The target is a DUF995 domain-containing protein from Alphaproteobacteria, with this sequence: MHLRLAAAALFLALPAFAQDLATGDTLKAAIADKTVQGSMIESGAYTEFYAADGTIKGDGYTGTWAVEGDQMCFDYGEGANCWSVRLEGDTVTWVKDGKDDGTGTLIPGNVNNY
The starting binder is a nanobody, numbered sequentially along its chain: QVKLQESGGGLVQPGESLTLSCAVSVRTFSLYSMGWYRQAPGKQREMVASITIGGSTDYLDSVKGRFTVSRDNTKNTVKLQMNSLKPEDTAIYYCNANGVGVSLARAYWGQGTQVTVSS

Computed backbone of the complex, before any changes:
Amino acid sequence: MHLRLAAAALFLALPAFAQDLATGDTLKAAIADKTVQGSMIESGAYTEFYAADGTIKGDGYTGTWAVEGDQMCFDYGEGANCWSVRLEGDTVTWVKDGKDDGTGTLIPGNVNNY
Amino acid sequence: QVKLQESGGGLVQPGESLTLSCAVSVRTFSLYSMGWYRQAPGKQREMVASITIGGSTDYLDSVKGRFTVSRDNTKNTVKLQMNSLKPEDTAIYYCNANGVGVSLARAYWGQGTQVTVSS
Repeated sequence: MHLRLAAAALFLALPAFAQDLATGDTLKAAIADKTVQGSMIESGAYTEFYAADGTIKGDGYTGTWAVEGDQMCFDYGEGANCWSVRLEGDTVTWVKDGKDDGTGTLIPGNVNNY
Repeated sequence: QVKLQESGGGLVQPGESLTLSCAVSVRTFSLYSMGWYRQAPGKQREMVASITIGGSTDYLDSVKGRFTVSRDNTKNTVKLQMNSLKPEDTAIYYCNANGVGVSLARAYWGQGTQVTVSS
């Protein structure tokens, strides 16, 4: 009499959000010298150029950006604020506290000459 | 934190004018798009006028030609000049601010000021 032991393989579903976030080196390479044109959920449309030297150039304004750890940090003169980033091709998603706060499209160069 | 304070509301007759003002307490006021919204009893809040950081304006169709929005970045104020007022303009008027870009992208609201146009 042969007893068959059935081994149940448990396939764990991987959490989608944590695996899709960019690392700091990938983020810096993707963002530097790019225009991002997109929309934030609360405030709507934006377009900004992120110079490799850490300058943000907007339409009639400037700021600074840096990658700190695996986050992109922005400072327009009221202190730094940081987002995690999901990169999917040319699409950027700004993620904070597990929520998608906005999106944008990466375009090489300072396309609006800001 | 951004704090908005409206003033200039009141009771007026049809055809009269009012000027609403909004004082905004923030160091970087020039980085905020400004707007005026209104809400009449039993109705949804609606945008009335907006002005971008660059000074471009937009208006609700029913107020075009009667209302003018303006901003003064040296005084941290936004104003709504309301001419040829009609009873349908009766509402609470709210000042609204939205910051630029990614990091300032928050919406702020004042407490509102009542405008009543007698019928």
Every structure and binding outcome described here is a computer prediction; none has been measured in a laboratory.

What happens if the first step puts larger or different rings on two of the nanobody's binding loops, with p.Thr28Phe and p.Tyr32His in CDR1 and p.Ser103Trp in CDR3? The triple mutant is predicted to bind worse, so the starting design stays. There, Thr28 hydrogen-bonds to the target's Glu78, Tyr32 only grazes that residue, and Ser103 rests against the target's Phe74 and Trp83. The mutant has no reliable modelled pose, so its contacts cannot explain the loss or divide the blame.

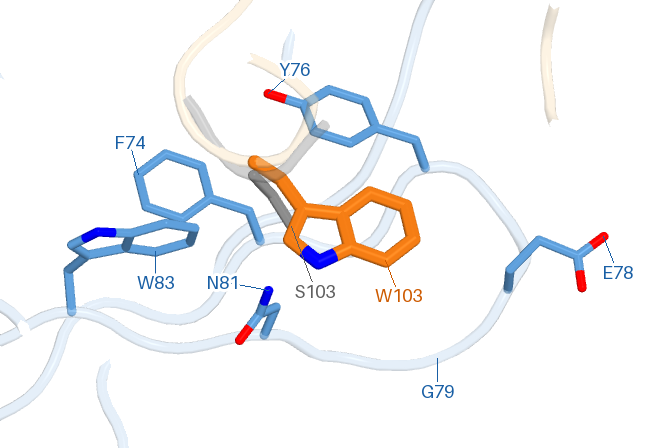
Close-up of p.Ser103Trp, with the old side chain gray, the new one orange and target residues, including Phe74, Tyr76 and Trp83, blue. Dashes in these pictures mark polar contacts in a single prediction; the discussion ignores those that don't recur across predictions.

Can a longer, charged side chain serve better at the start of CDR3, through p.Asn98Lys alone? Predicted binding is improved, and Lys98 is carried forward. Both Asn98 and Lys98 lie against the target's Ser43, while the binder's Ala107 gains contact with the target's Glu42. A positive charge near that acidic residue probably helps.

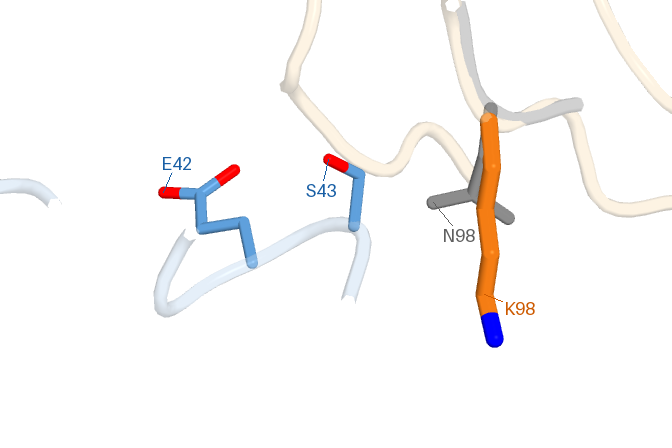
Close-up of p.Asn98Lys beside the target's Glu42 and Ser43.

How does the middle of CDR3 respond to p.Val100Phe, p.Ser103Lys and p.Leu104Ala together? Predicted affinity falls sharply, and the mutations are dropped. In the best design so far, Val100 touches the target's Tyr61, Ser103 meets Phe74, Tyr76 and Trp83, and Leu104 covers Tyr76. No trustworthy pose emerges for the mutant, so the three effects cannot be separated.

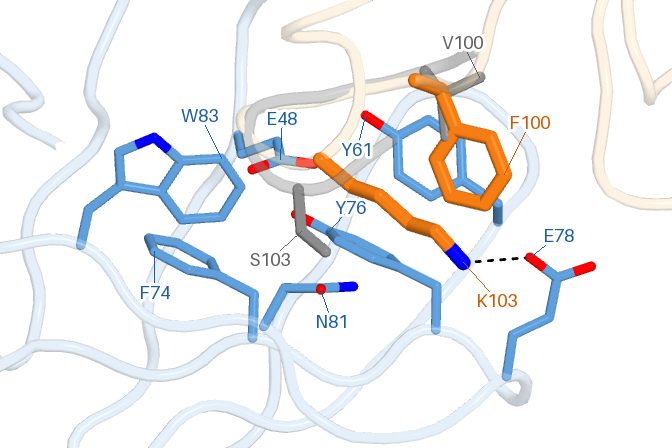
Close-up of p.Ser103Lys and p.Val100Phe, with target residues including Tyr61, Phe74, Tyr76 and Trp83.

Does the end of CDR3 accept a proline, p.Ala107Pro, as a single mutation? Here it is predicted to bind worse, and Ala107 stays. Ala107 makes a backbone hydrogen bond to the target's Glu42 and also touches it; Pro107 keeps only the touch. Proline has no backbone N–H to offer, which likely accounts for the lost bond.

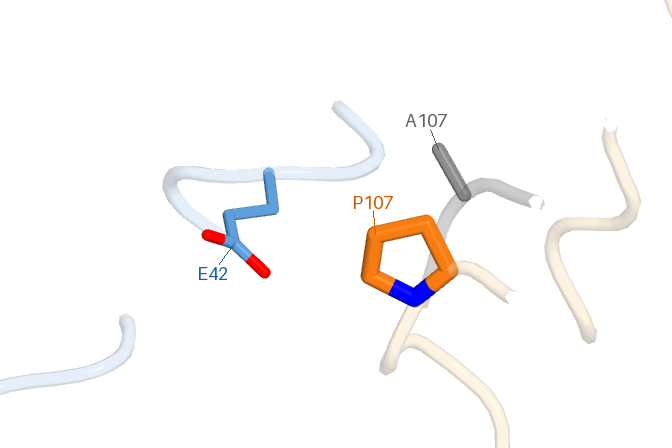
Close-up of p.Ala107Pro beside the target's Glu42.

What if the smallest residue in CDR3 becomes a large aromatic one, p.Gly99Tyr? Predicted affinity drops by a large margin, so Gly99 is kept. The glycine only brushes the target's Ser43, and the tyrosine version gives no dependable pose. With this mutation tested alone, the likeliest reading is that the loop needs a small or flexible residue here.

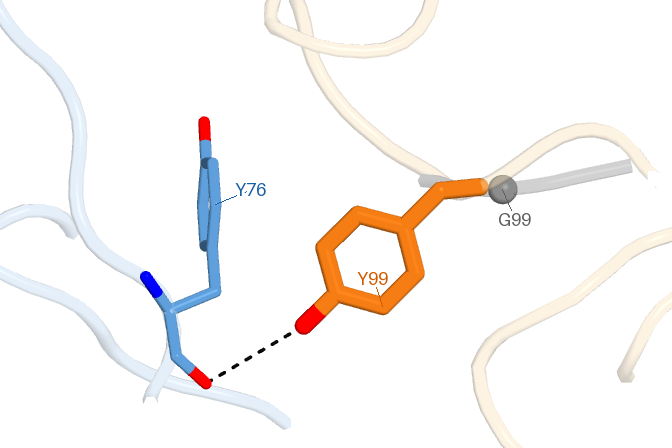
Close-up of p.Gly99Tyr, with the target's Tyr76.

Could the loops be reshaped by p.Leu31Gly and p.Tyr32Pro in CDR1 plus p.Arg106Pro in CDR3? The combination is predicted to bind far worse and is set aside. Leu31 had rested against the target's Tyr61 and Tyr76, whereas Tyr32 and Arg106 made only light contacts. The mutant's pose is unreliable; losing the leucine side chain may contribute, but the step does not isolate it.

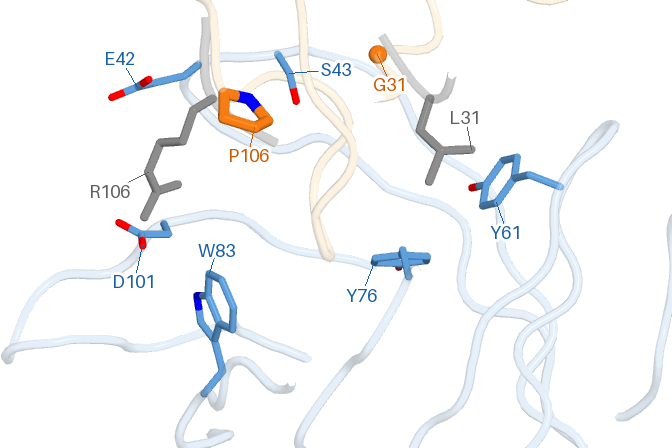
Close-up of p.Arg106Pro and p.Leu31Gly, the variant laid onto the earlier design's pose, with target residues including Glu42, Tyr61 and Tyr76.

What do three milder CDR1 mutations do: p.Thr28Ser, p.Leu31Phe and p.Tyr32Trp? Predicted binding is greatly reduced, and none is kept. Ser28 retains a backbone hydrogen bond to the target's Glu78 but loses the side-chain bond and packing that Thr28 had. Phe31 keeps Tyr61 but not Tyr76. Trp32 gains contact with Glu78, which evidently does not make up for the rest.

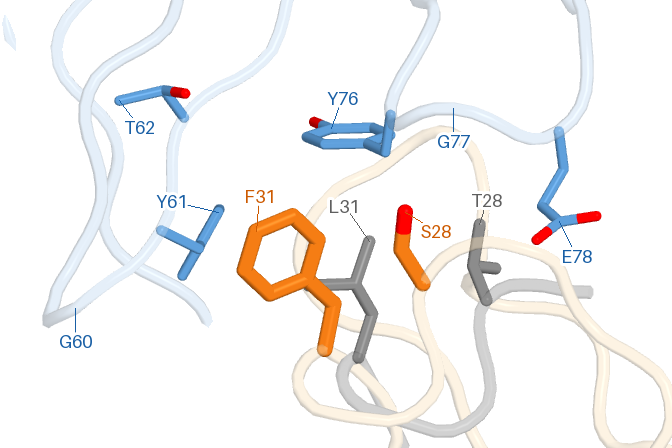
Close-up of p.Thr28Ser and p.Leu31Phe, with target residues including Tyr61, Tyr76 and Glu78.

Is there a better mix of greasy and polar residues in p.Phe29Leu and p.Tyr32Phe of CDR1 with p.Leu104Ser of CDR3? This trio is predicted to bind better, and all three mutations are carried forward. Phe32 now rests against the target's Glu78, and Ser104 swaps Leu104's contact with Tyr76 for a backbone hydrogen bond to Ser43. Position 29 has no steady target contact either way. Thr28 loses its side-chain contacts with Glu78, so the gain is a net effect, not credited to any one mutation.

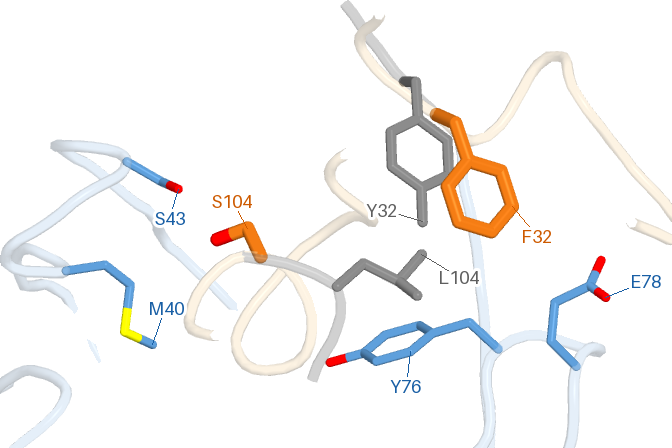
Close-up of p.Leu104Ser and p.Tyr32Phe, with the target's Met40, Ser43, Tyr76 and Glu78.

What follows from restoring a tyrosine with p.Phe32Tyr while changing CDR3 through p.Ala105His and p.Arg106Tyr? Predicted affinity decreases greatly, leaving the best design so far in place. In that design, Arg106 forms salt bridges with the target's Asp97 and Asp101 and hydrogen-bonds to the backbone of Lys96; Tyr106 makes only faint contacts. His105 loses Ala105's packing against Met40, Trp83 and Asp101, and Tyr32 loosens from Glu78. Losing arginine's positive charge beside two aspartates is a likely factor.

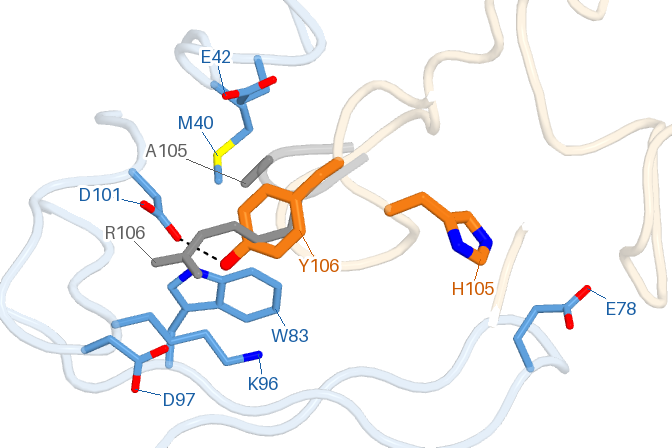
Close-up of p.Arg106Tyr and p.Ala105His, with target residues including Met40, Trp83, Asp97 and Asp101.

What if three earlier residues return at once, through p.Leu29Phe in CDR1 and p.Lys98Asn and p.Ser104Leu in CDR3? The reversal is predicted to bind far worse, so Leu29, Lys98 and Ser104 remain. Asn98 touches the target's Ser43 but gives up Lys98's hydrogen bond to the backbone of Glu42. Leu104 regains Tyr76 but loses the backbone bond to Ser43. Thr28 recovers contacts with Glu78, yet Phe32 loses its own; the balance is unfavorable, though no single reversal can be blamed.

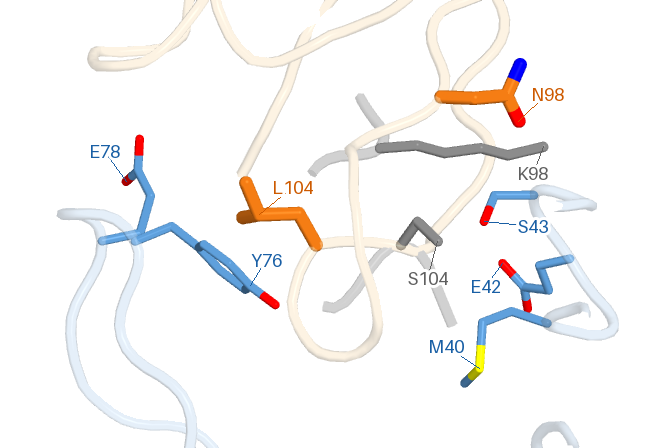
Close-up of p.Lys98Asn and p.Ser104Leu, with target residues including Glu42, Ser43 and Tyr76.

Does one extra methyl group matter in p.Ser33Thr, at the end of CDR1? Predicted binding is essentially unchanged, and Ser33 stays. Neither residue has a steady contact with the target, which fits the neutral result.

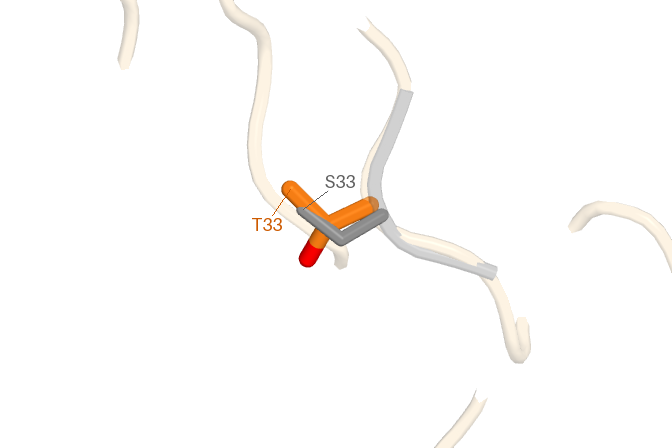
Close-up of p.Ser33Thr, where no target residue is close enough to be drawn.

Can similar residues stand in for one another in p.Thr28Ser, p.Phe32Leu and p.Arg106Lys? Predicted affinity falls heavily, and the step is rejected. The modelled pose shifts: Ser28 and Leu32 have no steady target contact, and Lys106 merely skims Glu42, without Arg106's links to Lys96, Asp97 and Asp101. Lysine is also positively charged, so charge alone seems insufficient at 106, although the three mutations were tested together.

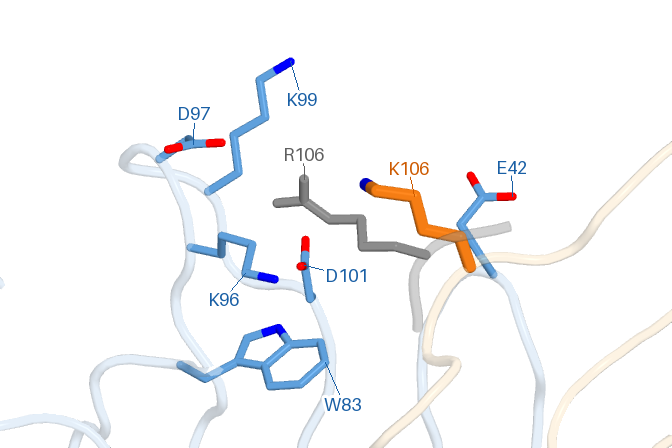
Close-up of p.Arg106Lys, with target residues including Lys96, Asp97 and Asp101.

How does the design take p.Thr28Ile in CDR1, p.Asp58Asn in CDR2 and another try at p.Ala107Pro in CDR3? It is predicted to bind better, and all three are carried forward. Ile28 keeps the backbone hydrogen bond to the target's Glu78, and position 58 has no steady contact before or after. Ala107 no longer had a steady contact to lose, while Pro107 touches Glu42; that may be why proline is tolerated now. Gly101 also gains a backbone bond to Tyr61, though Lys98 loses its bond to Glu42. The credit remains shared.

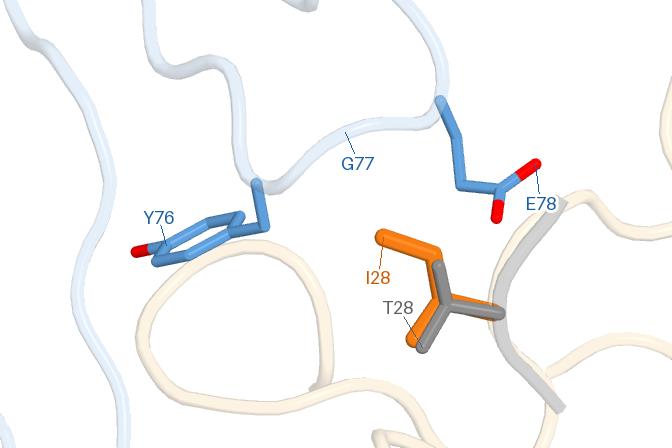
Close-up of p.Thr28Ile, with the target's Tyr76, Gly77 and Glu78.

What if p.Leu31Asp and p.Phe32Asn make CDR1 more polar while p.Arg106Val removes a charge from CDR3? Predicted binding is drastically reduced, and the best design so far stands. Before the change, Leu31 meets the target's Tyr61, Phe32 meets Glu78, and Arg106 engages Lys96, Asp97 and Asp101. The new pose is too uncertain to compare, but placing an acidic Asp31 in a region that includes Glu78 is plausibly unhelpful.

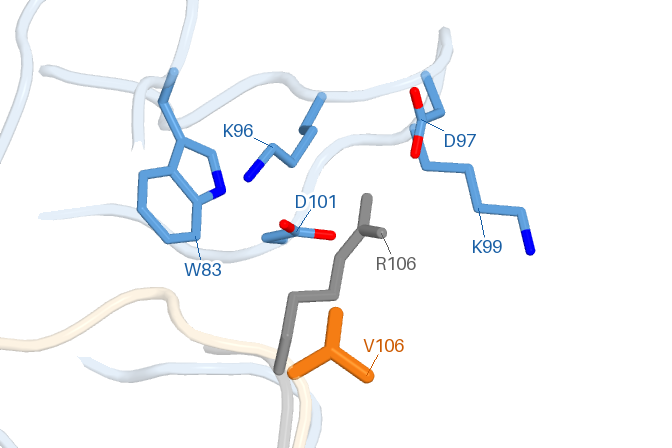
Close-up of p.Arg106Val, the variant laid onto the earlier design's pose, with target residues including Lys96, Asp97 and Asp101.

Will the tip of CDR3 accept p.Gly101Arg, p.Val102Ile and p.Ser103Asp? The set is predicted to bind far worse and goes no further. Gly101 had a backbone bond to the target's Tyr61, Val102 sat among Met40, Phe74, Trp83 and Trp94, and Ser103 touched Tyr76. No convincing pose is available for the mutant; added bulk and charge may be poorly suited here, but the cause is unresolved.

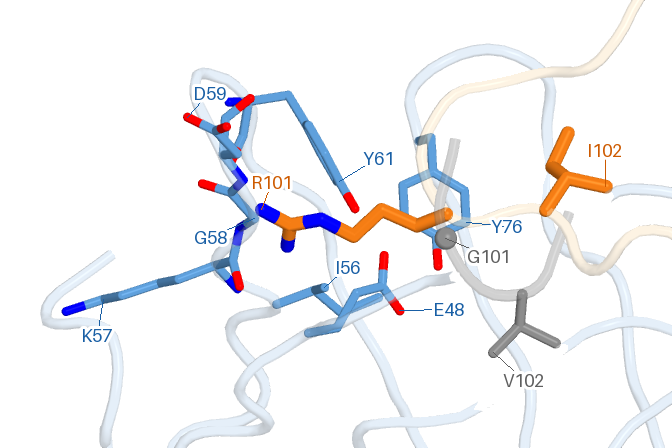
Close-up of p.Val102Ile and p.Gly101Arg, the variant laid onto the earlier design's pose, with target residues including Tyr61 and Tyr76.

What becomes of CDR1 with p.Val26Ile, p.Arg27Leu and p.Leu31Asn? Predicted affinity plunges, so the originals stay. Val26 and Arg27 both lose contact with the target's Glu78, and Asn31 trades Leu31's packing on Tyr61 for a hydrogen bond to Glu78. The pose moves as well, costing Ile28 and Phe32 their Glu78 contacts. Removing arginine's positive charge near this glutamate probably hurts.

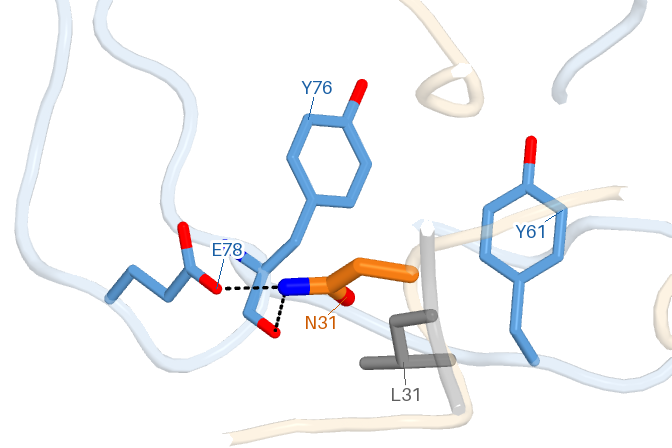
Close-up of p.Leu31Asn, with the target's Tyr61, Tyr76 and Glu78.

Can histidine replace two basic residues, with p.Arg27His in CDR1 and p.Lys98His in CDR3, alongside p.Arg106Gly? Predicted binding is far worse, and no mutation is retained. His27 keeps the backbone bond to the target's Glu78 and adds a side-chain bond to the backbone of Gly77; His98 still touches Ser43 and bonds to the backbone of Glu42. Gly106, however, has no side chain to replace Arg106's salt bridges, a probable contributor to the loss.

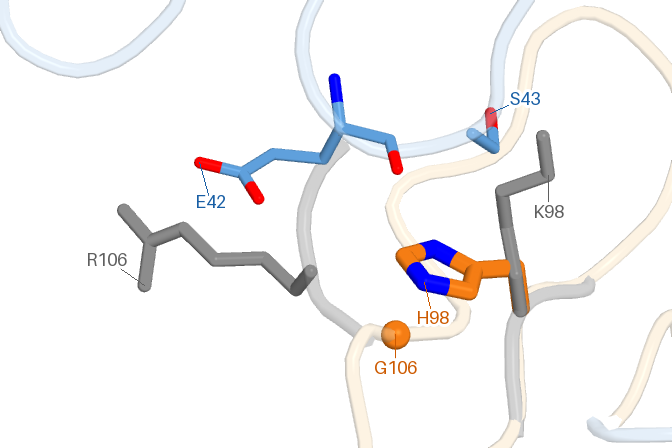
Close-up of p.Arg106Gly and p.Lys98His, the old binder laid onto the new pose, with the target's Glu42 and Ser43.

What does trimming do in p.Leu31Val, p.Phe32Leu and p.Ala105Gly? The variant is predicted to bind much worse, and the best design so far is unchanged. Val31 only skims the target's Tyr61 and Tyr76, Leu32 loses Glu78, and Gly105 gives up Ala105's packing against Met40, Trp83 and Asp101. The pose also shifts. Less nonpolar surface is a reasonable explanation, with the three contributions inseparable.

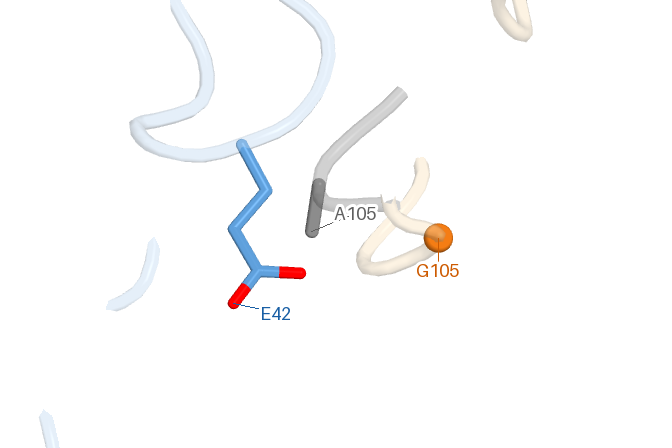
Close-up of p.Ala105Gly, the old binder laid onto the new pose, with the target's Glu42.

Which design is best overall? It is the one carrying p.Thr28Ile, p.Phe29Leu, p.Tyr32Phe, p.Asp58Asn, p.Asn98Lys, p.Leu104Ser and p.Ala107Pro, predicted to bind far better than the start: QVKLQESGGGLVQPGESLTLSCAVSVRILSLFSMGWYRQAPGKQREMVASITIGGSTNYLDSVKGRFTVSRDNTKNTVKLQMNSLKPEDTAIYYCNAKGVGVSSARPYWGQGTQVTVSS

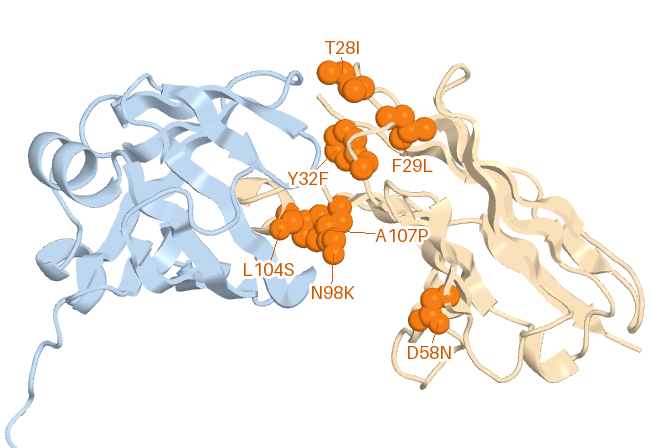
The whole final complex, with the target pale blue, the binder pale orange and the side chains that differ from the start shown as orange spheres.

What, then, does this target want from a binder? The predictions favor a positively charged CDR3 end: Arg106 reaches the target's Asp97 and Asp101, and every set replacing it scores worse, even with lysine, though it was never tested alone. Lys98, near Glu42, has firmer support because it helped by itself. In CDR1, they favor Leu31 against Tyr61 and Phe32 against Glu78; polar, smaller or bulkier replacements at 31, and Tyr, Leu or Asn in place of Phe32, appear only in losing sets. Ile28 and Ser104 belong to winning sets, so their individual value is unproven.

Within CDR3, small residues seem to suit the crowded stretches. Gly99 should not become tyrosine, as its solo test shows, and Ala105 looks better than histidine or glycine. Val102 fits the pocket of Met40, Phe74, Trp83 and Trp94, while Trp, Lys and Asp at 103 all sit in losing sets. Proline at 107 depends on context: it hurt when a backbone bond was lost and was accepted when none remained. Position 33 appears indifferent to serine or threonine, so effort is better spent elsewhere.